Side-chain recognition of a HicB-like antitoxin by a nanobody

This site on a HicB-like antitoxin domain-containing protein from Chloroflexota presents two kinds of chemistry side by side. Strands and loops offer small or nonpolar side chains and backbone groups, while the neighbouring helical surface mixes nonpolar patches with acidic residues. A binder must cover the nonpolar surface without leaving polar groups buried and unpaired.

Target sequence: MTFSGVRARKAMTDDERERLIQEIVARPYRKVISGDDMEGYLAEAPELPGCVTAGATVDEALEMLRDAMEGWIECALAAGDPIPEPEATCA

Starting nanobody sequence: QVQLQESGGGLVQAGGSLRLSCAVSGITSPPNIMYWYRQAPGKQRELVAIITKDGIAFYADSAKGRFTISRDNTKNTVYLQMDNLKPEDTAVYYCNAFYRKRYYWGQGTQVTVSS

Predicted structure:
């Protein structure tokens, strides 16, 4: 079984792809939230370039970010692009 | 199929204004989030502004106070009003939508600000 770092030579089923997406999104990617209750919140996953969302509350912004990360990962898998690993720089 | 079409780009003198539009077709509900990005030659694409379907907006620092994002959910169109334009705003501007867990991109519209 070789999913990470290797281009798929055969098609995955929809179920296999979804399981892989859920496995990858569960990795400890950094999530950065900024904003306030008056103006709303911005959420981003900086290790996944371009993965940015927003919401009226922190919870909404995070829920939207998870959906965006899933979409980002799905797009990378479909293109055969490498998926960045979470950085080991939590301080 | 979801399609995004930008319009409103062009050549403008510094201090001038432009209004970009992006029409979204092939959808059955308003996209959750609409974005404007831009990319200048030799630079990475950068976020300019975000708007949720409820109208919550955020701006990059370079756009704050000069640019306004808005949307009309009945027309499925997002706008970027750009005022007090500077030569450093010269770039291709891309519309982007997050719809049903997927990203969709327009083909871009050129904005050129001369001094």
């Amino acid at each position: 079984m070789t999913f990470s770092g290797v281009r798929a030579r055969k098609a995955m089923t929809d179920d296999e792809r979804e399981r892989l997406i859920q496995e990858i999104v569960a990795r400890p990617y950094r999530k950065v939230i900024s904003g306030d209750d008056m103006e709303g919140y911005l959420a981003e996953a900086p290790e996944l370039p371009g993965c940015v969302t927003a919401g009226a509350t922190v919870d909404e912004a995070l829920e939207m970010l998870r959906d965006a990360m899933e979409g980002w990962i799905e797009c990378a898998l479909a293109a055969g692009d490498p998926i960045p690993e979470p950085e080991a720089t939590c301080a | 199929q979801v399609q995004l079409q930008e319009s409103g780009g062009g050549l403008v003198q510094a201090g001038g204004s432009l209004r970009l539009s992006c029409a979204v077709s092939g959808i059955t509900s308003p996209p959750n989030i609409m974005y404007w990005y831009r990319q200048a030659p030799g630079k990475q694409r950068e976020l300019v502004a975000i708007i949720t379907k409820d109208g919550i907006a955020f701006y990059a620092d370079s756009a704050k106070g000069r640019f306004t994002i808005s949307r009309d959910n009945t027309k499925n169109t997002v706008y970027l009003q750009m005022d007090n334009l500077k030569p450093e705003d010269t770039a291709v501007y891309y519309c982007n939508a997050f719809y049903r867990k997927r990203y969709y991109w327009g083909q871009g519209t050129q904005v050129t600000v001369s001094s």

Residues are numbered sequentially along each chain, not by an antibody convention. All structures and effects on binding come from computation rather than measurement.

Initially, the nanobody's CDR1 and CDR2 loops lie mainly against the target's strands, around L42 and V52 to A54, while CDR3 meets the helical stretch from M64 to E74. Each variant makes one replacement in the incumbent, the best design so far, and is compared with it.

1. Y99R, in CDR3, is predicted to bind more tightly and becomes the incumbent. Neither tyrosine nor arginine makes a lasting contact with the target here, although the binder's I50 gains one with target T53. Added positive charge may suit an acidic target, but the contacts do not explain the gain.

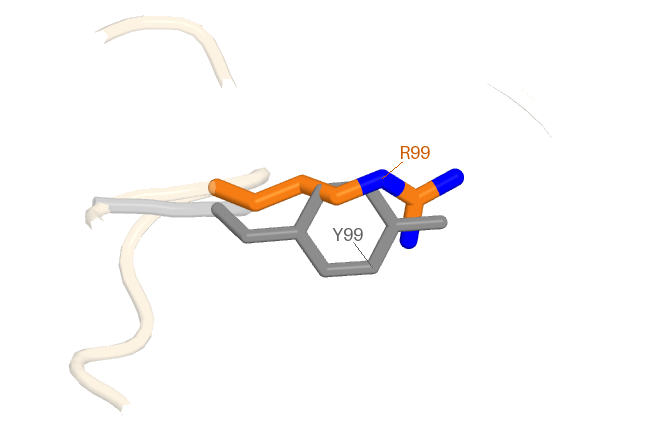
The Y99R site, with the old side chain gray and the new one orange; target residues, blue in these close-ups, are too distant to be drawn. The close-ups each come from a single predicted structure, whose polar contacts are dashed; some don't hold up in repeat predictions, and the text doesn't count them.

2. With I56H, in CDR2, the nanobody is predicted to bind much more weakly. The isoleucine rests against target A56, whereas the histidine variant cannot be placed reliably. A flat, polar ring is probably a poor substitute for a branched hydrocarbon here.

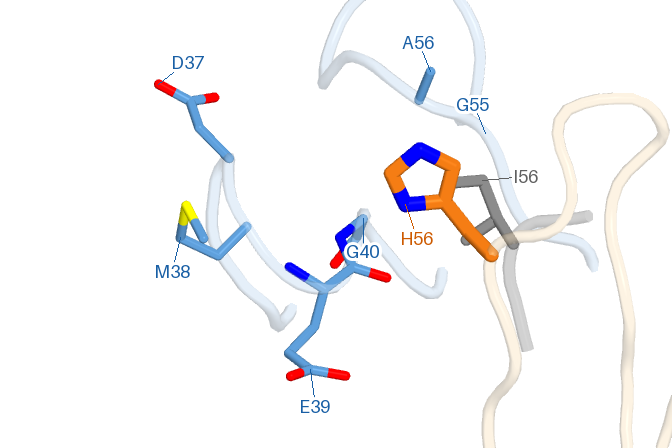
I56H beside target D37, M38, E39, G40, G55 and A56.

3. F58S, also in CDR2, gives much weaker predicted binding. The phenylalanine ring spans target G40, Y41, L42 and A54, and without it no dependable binding geometry emerges. Serine is presumably too small and polar to cover this patch.

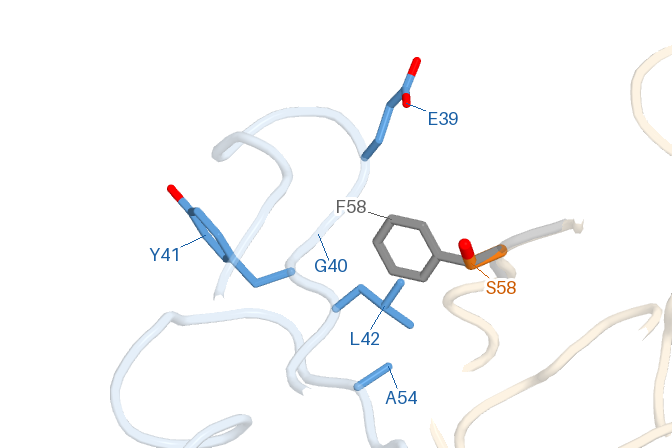
F58S, laid onto the earlier design's pose, with target E39, G40, Y41, L42 and A54.

4. The CDR3 replacement Y103F is predicted to tighten binding and is carried forward. The ring keeps its contacts with target A68 and G71 and adds W72, while the binder's R102 forms a salt bridge with target E74. Removing the hydroxyl may let the ring settle against the nonpolar helical surface.

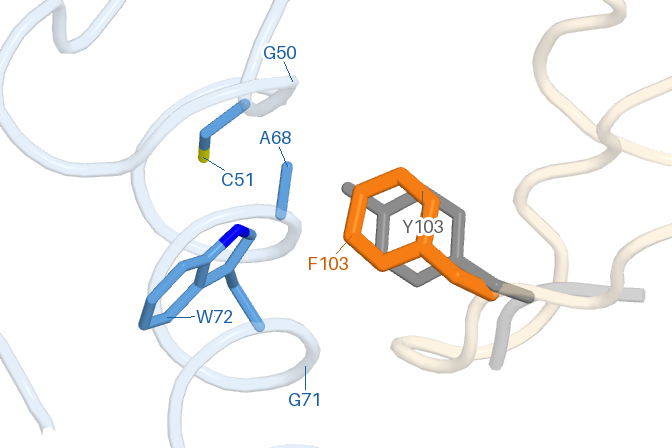
Y103F among target G50, C51, A68, G71 and W72.

5. For F58Y, the prediction is much weaker binding. The phenylalanine's fit over target G40, Y41, L42 and A54 gives way to an uncertain arrangement. Since only a hydroxyl is added, the site seems to lack either room or a hydrogen-bonding partner for it.

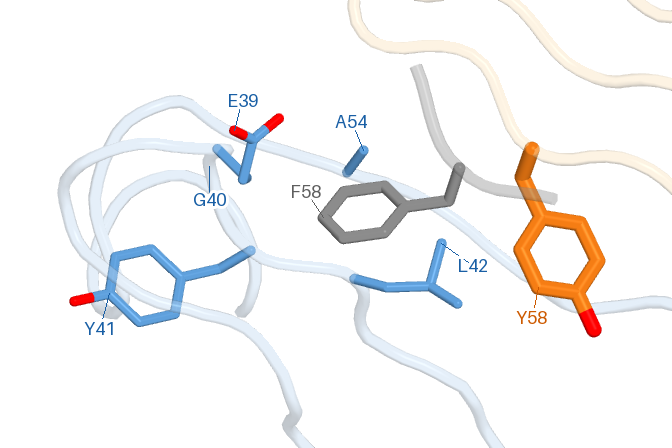
F58Y with target E39, G40, Y41, L42 and A54.

6. K101Y, in CDR3, is expected to bind far more weakly. Lysine lies along target D67 and forms a salt bridge with E70; tyrosine keeps only the D67 contact, and the binder's I56 loses target G55. The likely cost is the removal of a positive charge beside two carboxylates.

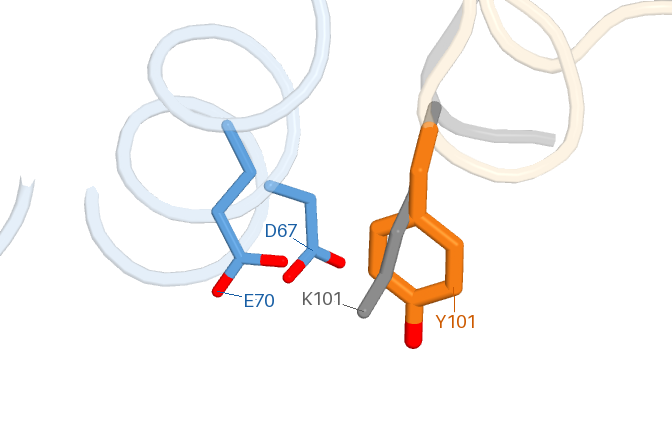
K101Y next to target D67 and E70.

7. In CDR1, Y35W greatly weakens predicted binding. The tyrosine both lies against target V52 and hydrogen-bonds to its backbone, while the tryptophan variant has no trustworthy placement. The larger indole probably cannot reproduce that geometry.

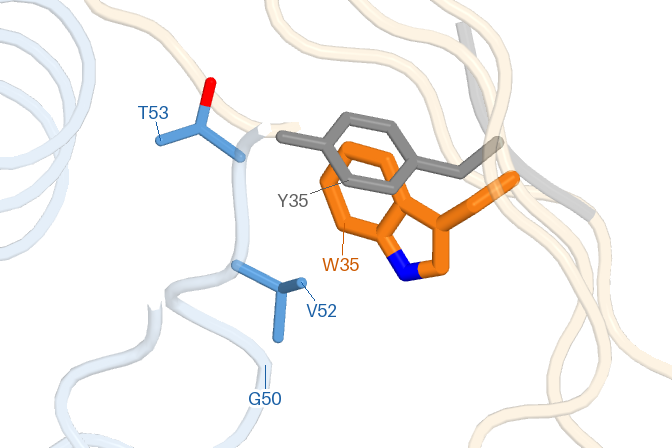
Y35W near target G50, V52 and T53.

8. The I56Q variant is predicted to bind much more weakly. Glutamine trades the isoleucine's contacts with target G55 and A56 for a hydrogen bond to the backbone of target E39, and the binder's I50 loses target L42 and T53. Together with the histidine result, this suggests that nonpolar fit matters more here than a polar bond.

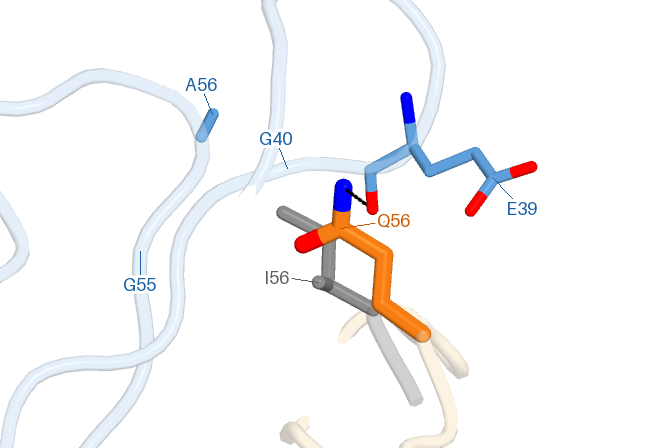
I56Q with target E39, G40, G55 and A56.

9. F103P brings a large drop in predicted binding. Proline meets target C75 in place of A68, G71 and W72, and the binder's I33, I56 and F98 each lose a contact. Besides removing the aromatic surface, proline restricts the backbone and may reshape CDR3.

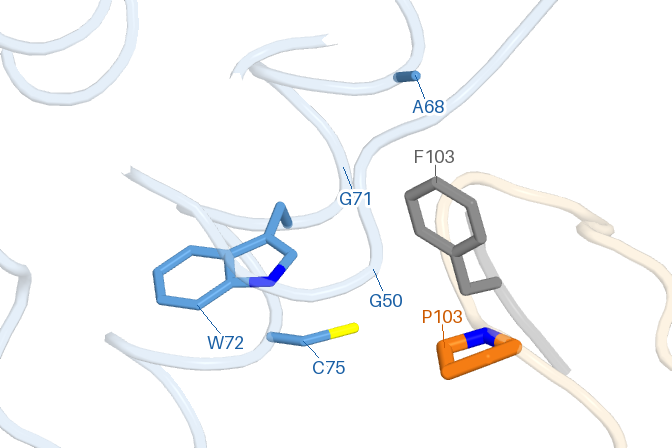
F103P alongside target G50, A68, G71, W72 and C75.

10. With Y35F, binding is predicted to be far weaker. Phenylalanine cannot make the hydrogen bond to the backbone of target V52 and only grazes that residue; the binder's I56 also loses target G55. Unlike the hydroxyl at binder position 103, this one has a defined partner and appears to hold its ring in place.

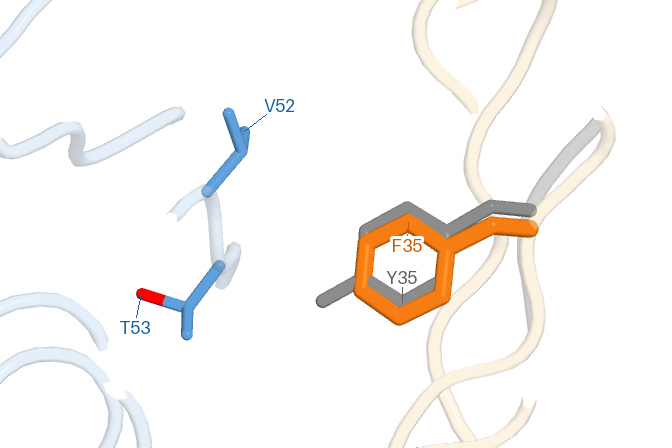
Y35F facing target V52 and T53.

11. I50F, in CDR2, is predicted to bind much more weakly. Isoleucine fits against target L42, V52 and T53, but the phenylalanine variant yields no convincing complex. A rigid ring may be too bulky for the space over these strands.

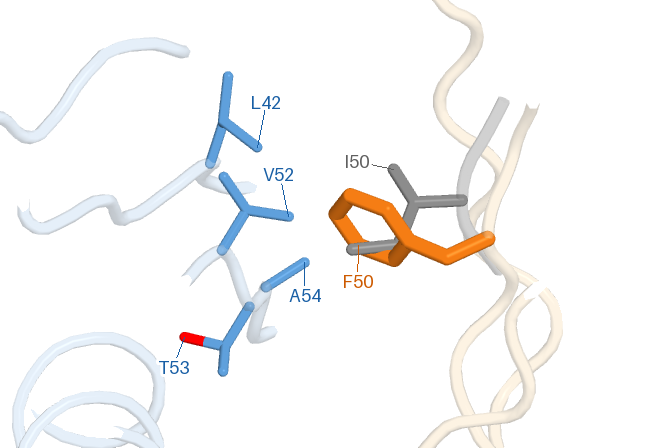
I50F with target L42, V52, T53 and A54.

12. The CDR3 variant F98Y is expected to bind more weakly. Phenylalanine touches target M64, D67 and A68. Tyrosine keeps only A68 and hydrogen-bonds to its backbone, while the salt bridge between binder R102 and target E74 disappears. The new bond apparently does not repay these losses.

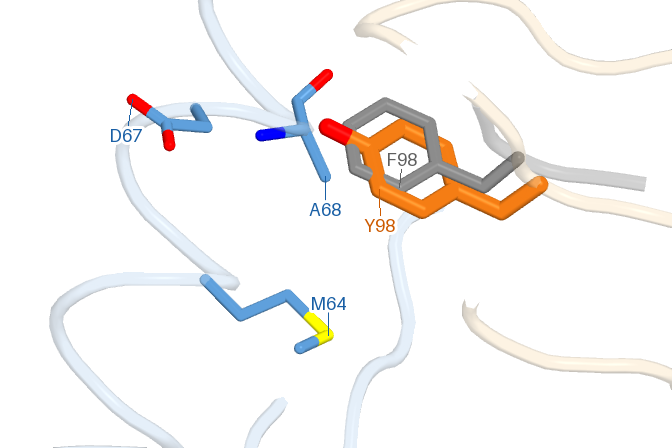
F98Y near target M64, D67 and A68.

13. F98L gives tighter predicted binding and becomes the incumbent. Leucine keeps target D67 and A68 but gives up M64, and the binder's I33 and I50 lose target T53 and L42, respectively. In exchange, binder K101 lies against target E70 and makes a main-chain hydrogen bond with G71, and binder R102 rests against target E74. The smaller side chain may let CDR3 sit closer to the helix.

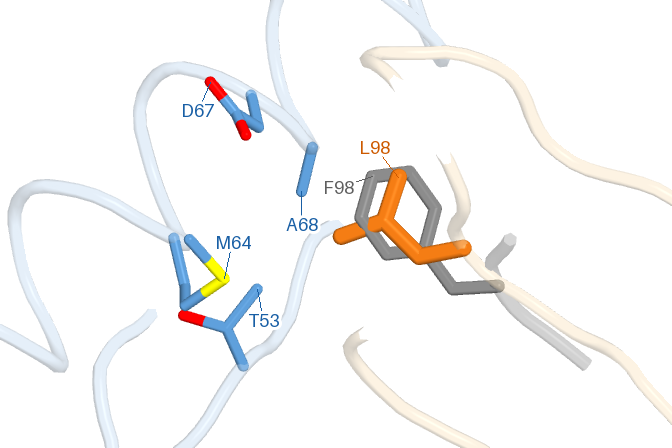
F98L with target T53, M64, D67 and A68.

14. T52S, in CDR2, leaves predicted binding essentially unchanged, so threonine stays. Both residues touch target A54. The binder's I33 gains target T53, and I50 gains target V52 and A54, without net benefit. The threonine methyl group seems dispensable.

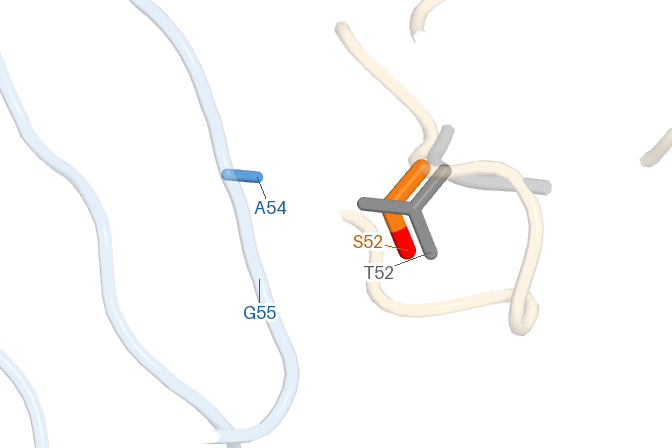
T52S beside target A54 and G55.

15. For R102G, in CDR3, much weaker binding is predicted. In the incumbent, arginine forms a salt bridge with target E18 and lies along E74; glycine merely brushes target G71 and E74. The neighbouring binder K101 also loses its hold on target E70 and G71, and new contacts from binder L47, I50 and I56 do not compensate. Lost charge and a looser loop may both contribute.

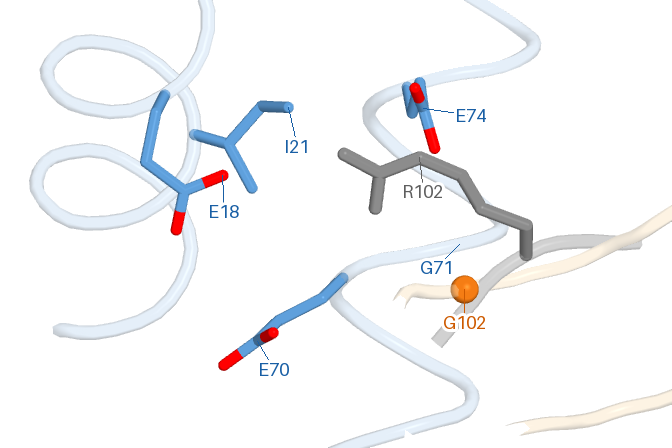
R102G with target E18, I21, E70, G71 and E74.

16. F58M is predicted to bind more weakly. Methionine retains target G40, Y41 and L42 but not A54, which the binder's I50 now touches. The penalty is smaller than for serine or tyrosine, suggesting that a flexible nonpolar chain can partly stand in for the phenyl ring.

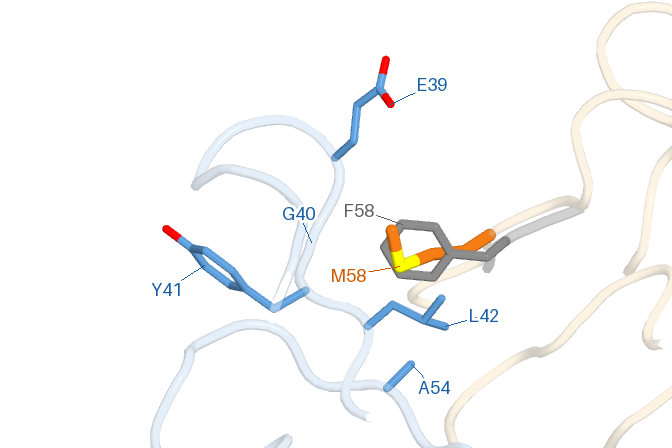
F58M with target E39, G40, Y41, L42 and A54.

17. With I33V, in CDR1, predicted binding is about the same, and isoleucine is kept. Either side chain reaches target M64, so the extra carbon appears unnecessary. Binder Y35 gains a hydrogen bond to target T53 and binder I50 a contact with target V52, to no evident advantage.

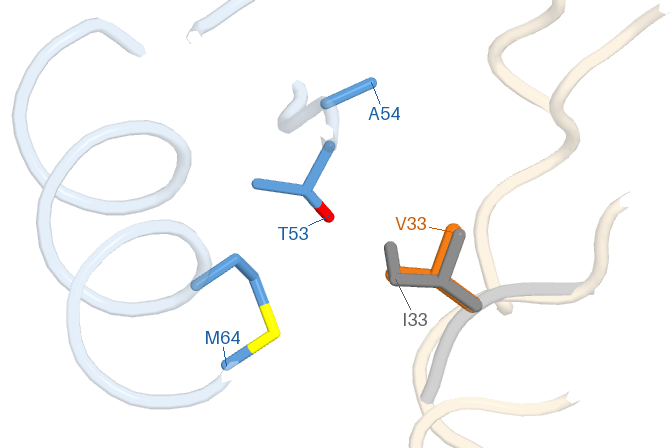
I33V near target T53, A54 and M64.

18. Y35L weakens predicted binding. Leucine forfeits the hydrogen bond to the backbone of target V52 and makes only glancing contact there, again pointing to the value of the tyrosine hydroxyl. The contacts do not show why leucine costs less than phenylalanine.

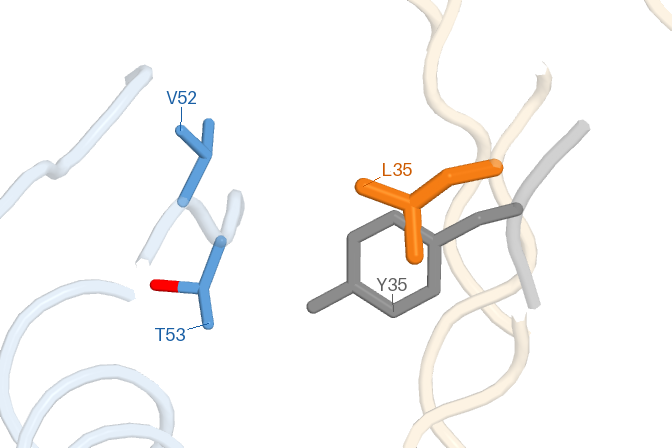
Y35L facing target V52 and T53.

19. L98W is expected to bind far more weakly. Leucine sits against target D67 and A68, whereas the tryptophan variant's position on the target is unresolved. With leucine preferred to phenylalanine, and tyrosine and tryptophan both unfavorable, space against this helix appears limited.

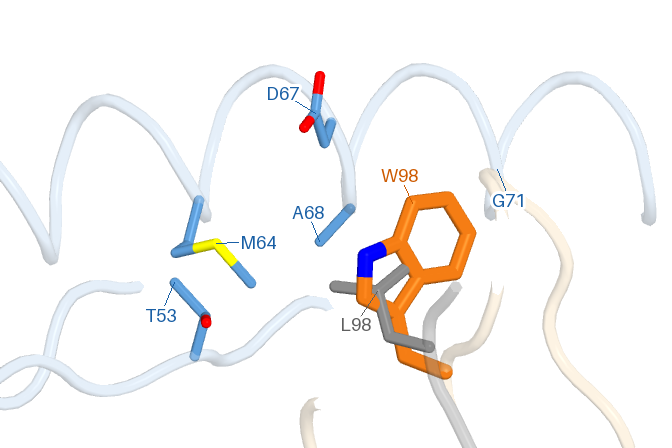
L98W among target T53, M64, D67, A68 and G71.

The best design overall carries Y99R, Y103F and F98L, all in CDR3. It is predicted to bind much more tightly than the starting nanobody, and its interface is modelled with confidence.

Final nanobody sequence: QVQLQESGGGLVQAGGSLRLSCAVSGITSPPNIMYWYRQAPGKQRELVAIITKDGIAFYADSAKGRFTISRDNTKNTVYLQMDNLKPEDTAVYYCNALRRKRFYWGQGTQVTVSS

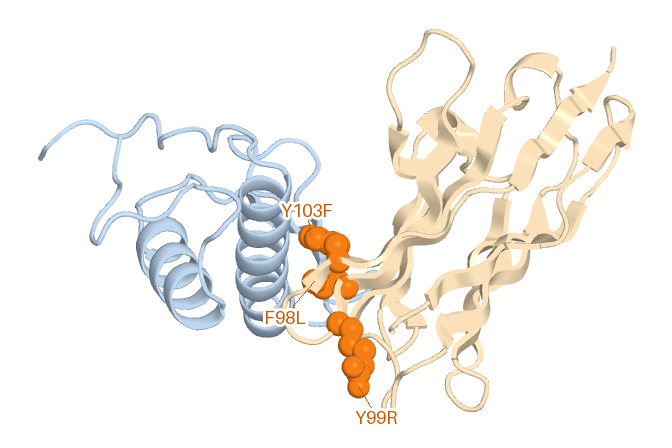
The final complex, with the target pale blue, the nanobody pale orange and the side chains that differ from the start as orange spheres.

On the target's strands and adjoining loops, the predictions favor closely fitted side chains. Binder position 35 wants tyrosine, whose hydroxyl reaches the backbone of target V52. Position 58 wants phenylalanine across target G40, Y41, L42 and A54. Isoleucine suits binder positions 50 and 56, while positions 33 and 52 tolerate slightly smaller relatives.

On the helical surface, they favor a compact leucine at binder position 98 against target D67 and A68, and phenylalanine at 103 against target A68, G71 and W72. Positive side chains at binder positions 101 and 102 pair with target E70 and E18. Arginine is also preferred to tyrosine at binder position 99, for reasons the contacts leave open.

The changes to avoid in the binder are added bulk at 35, 50 or 98, polar groups at 56 or 58, proline at 103, and loss of the hydroxyl at 35 or the charges at 101 and 102. In these predictions, a new hydrogen bond does not pay when it comes at the expense of nonpolar fit.